Tuning a nanobody against an ATP cone domain-containing protein

The nanobody covers a mostly helical surface on an ATP cone domain-containing protein from Fluviicoccus, where methionines, alanines and aromatic side chains lie alongside a few acidic residues. All structures and outcomes here are computed predictions, and none has been checked by experiment.

Target sequence: MTTPAIRLGPSTLRKRNGDTAAFDLNKIERAITAAGEGIDEFGPAMAWMLAHAVEVYLADLKELDTAQVQDMVEQQLMEAGYFRTARAFILQRERRRVERLTAGL

Starting nanobody: QVQLQESGGGLVQAGGSLRLSCAKSGRNVDLLVMGWFRQAPGKEREFVAAINWRTGSTNYADSVKGRFTILRDKGMNTAYLQMNSLEPEDTAVYYCAAIYWSYSSPKLKWFWGQGTQVTVSS

Predicted complex (target, then binder):
Amino acid sequence: MTTPAIRLGPSTLRKRNGDTAAFDLNKIERAITAAGEGIDEFGPAMAWMLAHAVEVYLADLKELDTAQVQDMVEQQLMEAGYFRTARAFILQRERRRVERLTAGL
Amino acid sequence: QVQLQESGGGLVQAGGSLRLSCAKSGRNVDLLVMGWFRQAPGKEREFVAAINWRTGSTNYADSVKGRFTILRDKGMNTAYLQMNSLEPEDTAVYYCAAIYWSYSSPKLKWFWGQGTQVTVSS
């Protein structure tokens, strides 16, 4: 297991299909960065703060799944006032859900 | 209610140093991230530095890397910004910010201090 350079939170994440995956703070940070820059609302520094706030909160949960991570990211974007980025994030999440349902049998 | 109190601002000559403090008081909450932002006259507020409260991991704006250091003292609920090699372009109002988790209203909350003036003369 690779520990992210910046945190020591939860090691694993339970996916919707029941599988276990490594928790990767850098992946969350990159996703938030891409969303903020794509909307032109914020850059990597703010994305760092949002990702780390999400990570610290999540580190206290006994069990963690992908939906909880995504829910928290969306809430944090809205709390920070990045409403256009939050909307884009929610729509992308829904598009991916639909794609999984239509592809994954 | 959570409150953030900045201190340590003032007037300094270029090349000098200052240390800002940001103390959290009020309700006992789970602090997650603390950081510093600044706003110069006629400019937008910009990120300076932040620290993950649990791990101590830090992030800096490119313009301050190598000159500024953010530190935390968890026992005092205080973040510090050590500012060295100050330049006139660092002149701004410096704001402390914190993100915390509220169990009574289960969501992440942003709080801002009132700001402290830093003026760097040439």

Numbering runs sequentially along each chain, without an antibody scheme. At the start, binder Val33, Phe37, Phe47, Ala50, Ile99 and Trp110 gathered around target Met49, while CDR3 also reached target Tyr57, Met72 and Glu79. Each candidate was built on the current lead, initially this starting design.

1. The Ala50Met/Ser57Tyr variant was predicted to bind less tightly than the current lead. In CDR2, Ala50 had rested against target Trp48 and Met49, while Ser57 only grazed target Arg7 and Trp48. The variant could not be placed reliably. Crowding by the larger side chains is plausible, but neither substitution was tested alone.

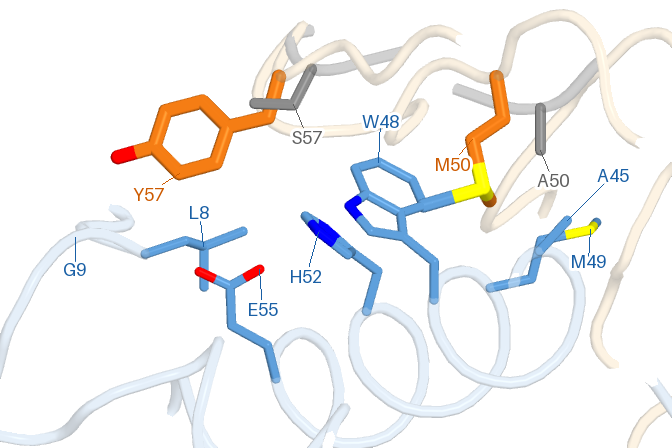
Ala50Met/Ser57Tyr near target Trp48, Met49 and His52, with old side chains in gray, new ones in orange and target residues in blue. Each close-up shows one of several predicted models, with close polar atoms joined by dashes; the text follows the consensus of the predictions, so the two can differ.

2. Carrying Trp101Leu, the modelled complex appeared about as stable as the current lead, which was kept. This CDR3 tryptophan had touched target Tyr57 and Met72, and leucine retained only Tyr57. The backbone of binder Pro106 gained a hydrogen bond to that tyrosine, perhaps compensating, while binder Thr55 lost contact with target Arg7.

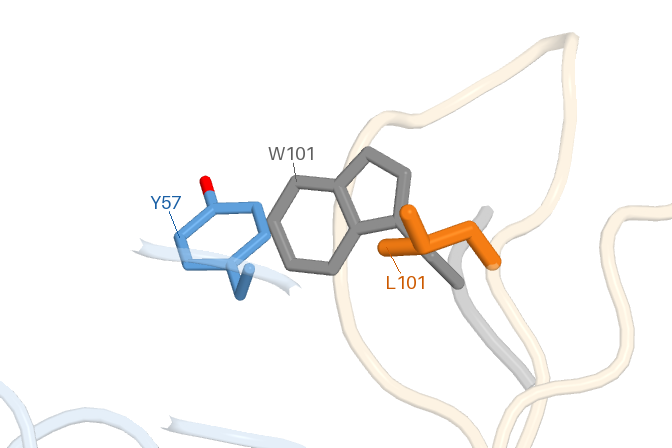
Trp101Leu beside target Tyr57, with the old binder laid onto the new pose.

3. With Ala50Met/Thr55Val, predicted binding suffered. Thr55 in CDR2 had leaned on target Ile6 and Arg7, and no trustworthy arrangement emerged to show what valine did there. Two unfavorable pairs now shared Ala50Met, making it the likelier culprit without proving the case.

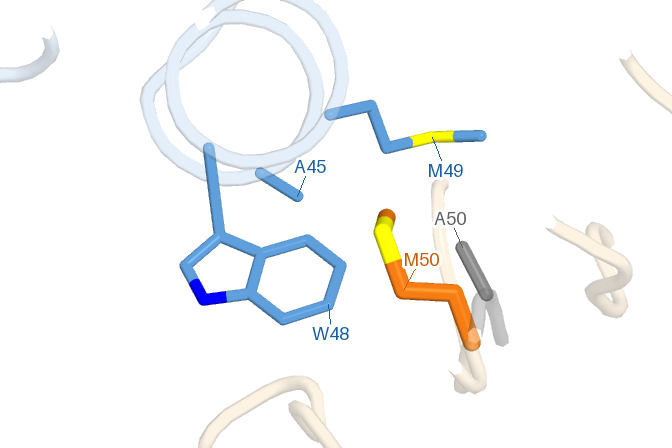
Ala50Met beside target Ala45, Trp48 and Met49.

4. The Thr58Ala variant was computed to engage the target about as strongly as the current lead did. Either side chain at this CDR2 position merely brushed target Trp48, so the threonine probably contributed little. Binder Thr55 again lost target Arg7, and the substitution was not kept.

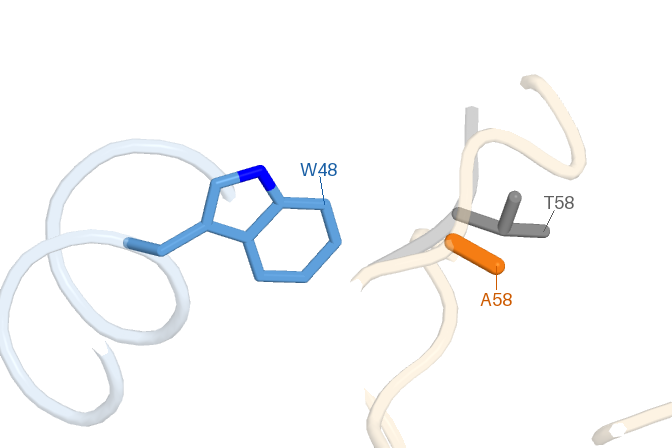
Thr58Ala beside target Trp48.

5. When the binder took on Gly35Arg/Ser57Arg, the expected result was a loss of binding. Gly35 in CDR1 had been just within reach of target Met49, and the variant had no dependable pose. A long, charged side chain may fit poorly beside that hydrophobic patch, although its effect cannot be separated from that of Ser57Arg.

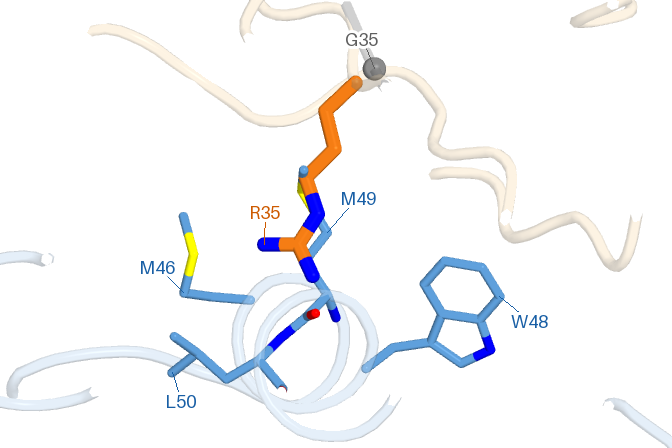
Gly35Arg near target Met46, Trp48, Met49 and Leu50, with the variant laid onto the earlier design's pose.

6. Honestly, the Ser57Gly mutant looked like a wash in the predictions. Glycine kept the glancing contact with target Trp48, while binder positions 55 and 57 both lost touch with target Arg7. The serine hydroxyl seemed dispensable, and the current lead stayed.

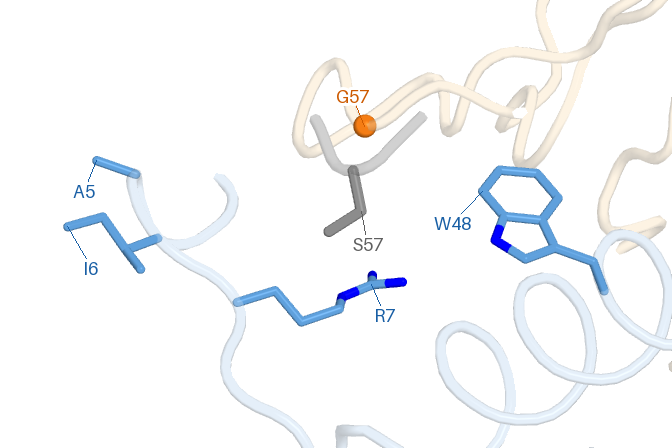
Ser57Gly near target Ile6, Arg7 and Trp48.

7. The Val33Tyr variant was expected to bind less tightly than the current lead. Val33 in CDR1 had nestled among target Met49, His52 and Ala53, whereas the tyrosine variant's placement was uncertain. A compact side chain lying against a helix probably leaves too little room for an aromatic ring.

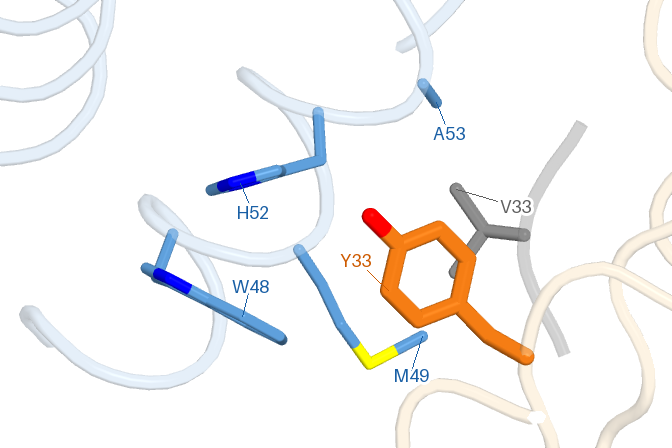
Val33Tyr among target Trp48, Met49, His52 and Ala53.

8. With Arg54Tyr, the computed complex appeared roughly as stable as the current lead. Arg54 in CDR2 had formed a salt bridge with target Glu55 and lain against target Val56. Tyrosine kept only the Val56 contact, suggesting that the charge pair was not essential. It was not carried forward.

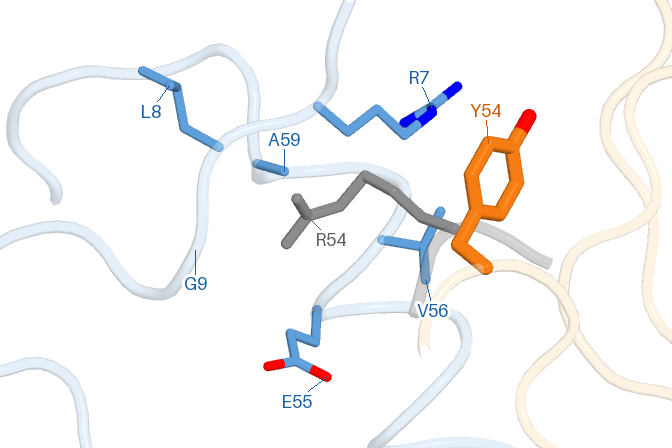
Arg54Tyr near target Glu55, Val56 and Ala59.

9. As for Ile99Leu/Lys109Arg, predicted binding suffered. In CDR3, Ile99 had sat against target Met49 and Ala53, while Lys109 had no lasting contact. Shifting the branch point at position 99 may have spoiled a close fit, but with two changes and no reliable pose, that remains a guess.

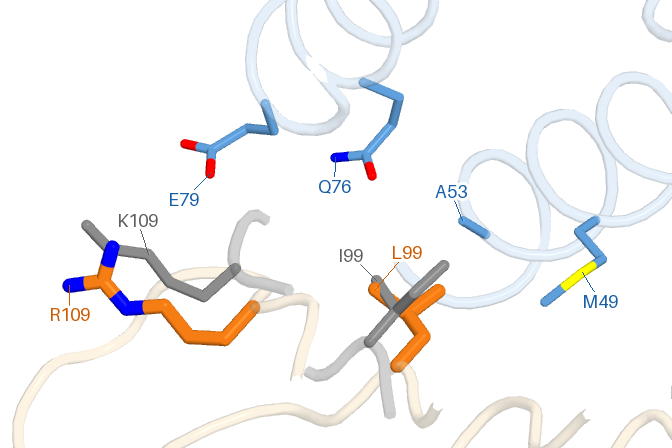
Ile99Leu/Lys109Arg with target Met49, Ala53, Gln76 and Glu79.

10. The Asp30Arg variant was predicted to engage the target far more strongly than the current lead did. Asp30 in CDR1 had made no consistent contact. Arginine lay against target Val56 and Asp60, hydrogen-bonded to the Val56 backbone and formed a salt bridge with Asp60. Its reach and positive charge apparently recruited an acidic site that aspartate could not use. The gain came despite binder Thr55 losing target Arg7 and binder Lys107 losing its salt bridge to target Glu79. This candidate became the current lead.

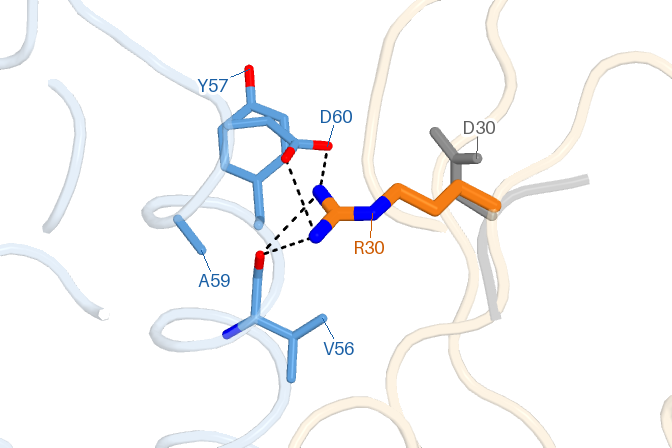
Asp30Arg near target Val56, Tyr57 and Asp60.

11. Giving the binder Arg54Lys resulted in a predicted loss of binding. In the current lead, Arg54 hydrogen-bonded to the target's Arg7 backbone, paired with its Glu55 and touched its Val56 and Ala59. Lysine contacted only target Leu8 and Val56, so charge alone did not reproduce arginine's interactions. Since tyrosine had been tolerated without the salt bridge in the earlier background, losing that bridge is an incomplete explanation.

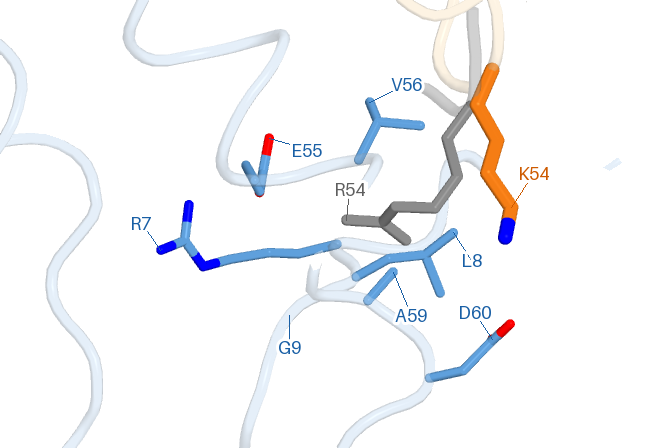
Arg54Lys near target Arg7, Leu8, Glu55 and Val56.

12. Frankly, the Arg30Glu mutant looked like a step backward for modelled binding. Glutamate held none of arginine's contacts with target Val56 and Asp60, and binder Leu32 lost target Tyr57. Neither acidic residue tried here engaged the target, which supports a preference for positive charge opposite Asp60.

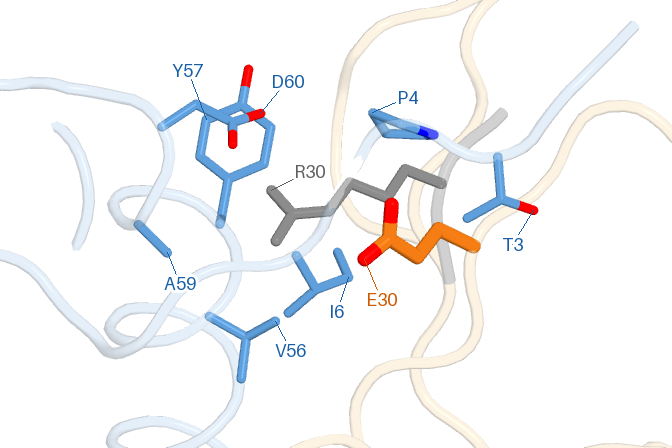
Arg30Glu near target Val56, Tyr57 and Asp60.

13. The Ala50Leu variant was predicted to bind far less tightly than the current lead. Alanine's fit against target Trp48 and Met49 gave way to a complex with no credible pose. This single substitution suggested that the space is too small for a larger side chain, even a hydrophobic one, in line with both Ala50Met candidates.

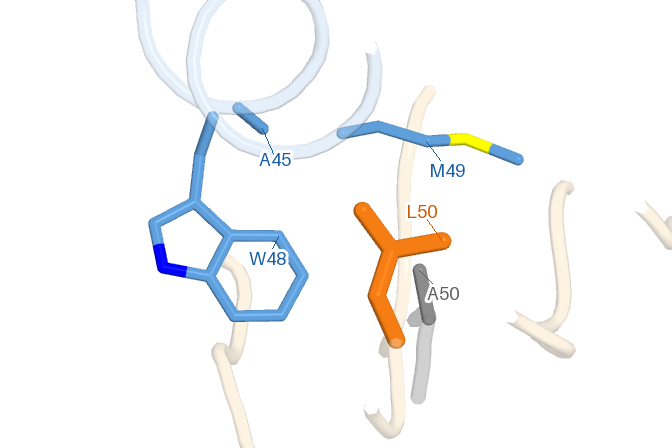
Ala50Leu beside target Ala45, Trp48 and Met49.

14. Carrying Ala50Pro, the modelled complex appeared far less stable than the current lead. Proline kept target Trp48 but lost Met49. Binder Phe37 gained target Ala45, and binder Lys107 regained its packing and salt bridge with target Glu79, without rescuing the design. Proline's rigid ring and missing backbone NH may also have disturbed the nanobody's strand.

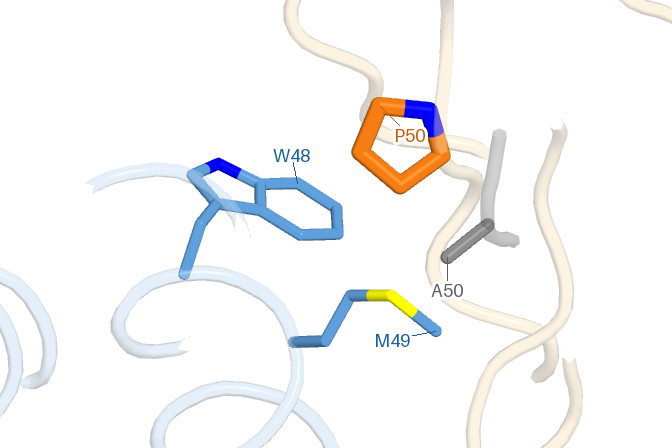
Ala50Pro beside target Trp48 and Met49.

15. The Ser57Ile/Trp110Gln variant was computed to engage the target more strongly than the current lead did. Trp110 in CDR3 had contacted target Met46, Met49, Leu50 and Ala80 and hydrogen-bonded to Gln76. Glutamine kept Met46 and Ala80 and hydrogen-bonded to target Tyr82 instead, while binder Lys107 recovered its packing and salt bridge with target Glu79. Binder Ile57, like serine, only skimmed target Trp48 and His52. A smaller polar residue may suit position 110, but neither substitution can be credited alone. Both were carried forward.

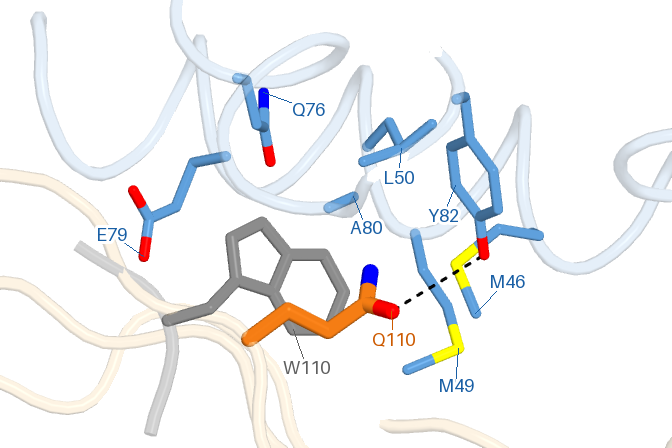
Trp110Gln near target Met46, Gln76, Ala80 and Tyr82.

16. When the binder took on Ile99Tyr, the result was a large predicted loss of binding. Tyrosine kept isoleucine's contacts with target Met49, Leu50 and Ala53 and added Met46. Binder Arg54 also gained target Leu8 and a hydrogen bond to the target's Arg7 backbone. These contacts do not explain the loss, though strain or a buried hydroxyl might.

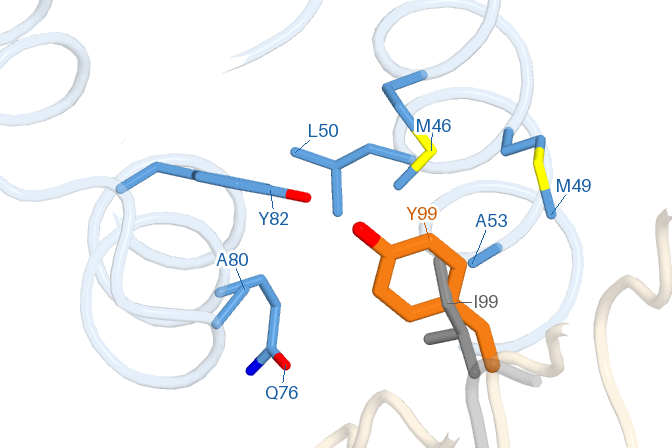
Ile99Tyr among target Met46, Met49, Leu50 and Ala53.

17. Honestly, the Thr55Ser/Leu108Ile mutant looked like an improvement in predicted binding. Neither residue at binder position 55 held a persistent contact, and Ile108 in CDR3 met target Tyr57, Met72 and Gln76 just as leucine had. The unchanged partners leave the gain unexplained, and either substitution could be responsible. Both were kept.

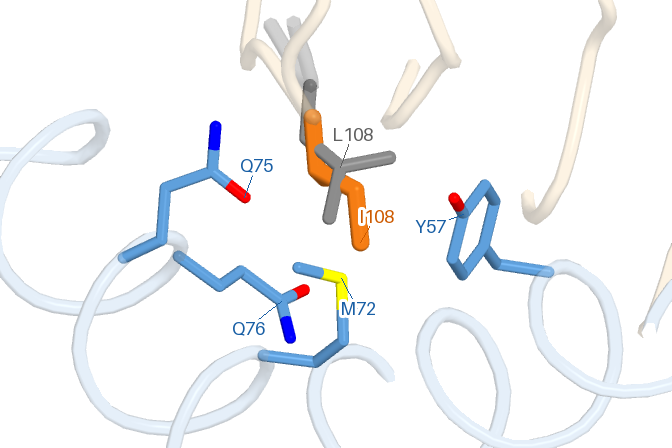
Leu108Ile near target Tyr57, Met72 and Gln76.

The best design overall carried Asp30Arg/Thr55Ser/Ser57Ile/Leu108Ile/Trp110Gln. It was predicted to bind far better than the starting nanobody, with a confidently modelled interface.

Final sequence: QVQLQESGGGLVQAGGSLRLSCAKSGRNVRLLVMGWFRQAPGKEREFVAAINWRSGITNYADSVKGRFTILRDKGMNTAYLQMNSLEPEDTAVYYCAAIYWSYSSPKIKQFWGQGTQVTVSS

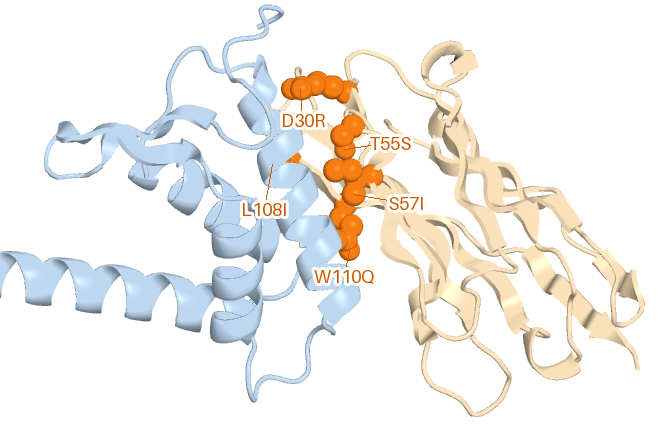
The whole final complex, with the target in pale blue, the binder in pale orange and side chains that differ from the start as orange spheres.

For this target, the predictions favor a closely fitted hydrophobic center. Binder Val33, Phe37, Ala50 and Ile99 surround target Met49, while binder Leu32, Trp101 and Ile108 cover target Tyr57, with leucine also tolerated at 101. Around that center they favor positive charge opposite acidic residues, above all binder Arg30 at target Asp60. Binder Lys107 also pairs with target Glu79, and binder Asn52 hydrogen-bonds to target His52 and Glu55. Binder Ile57 with Gln110, and Ser55 with Ile108, are supported only as pairs, and Gln110 ended up touching just target Ala80.

On the binder, the predictions argue against an acidic residue at 30, lysine at 54, tyrosine at 33 or 99, and added bulk or proline at 50. They favor keeping positions 33, 50 and 99 compact and extending the interface at its edge.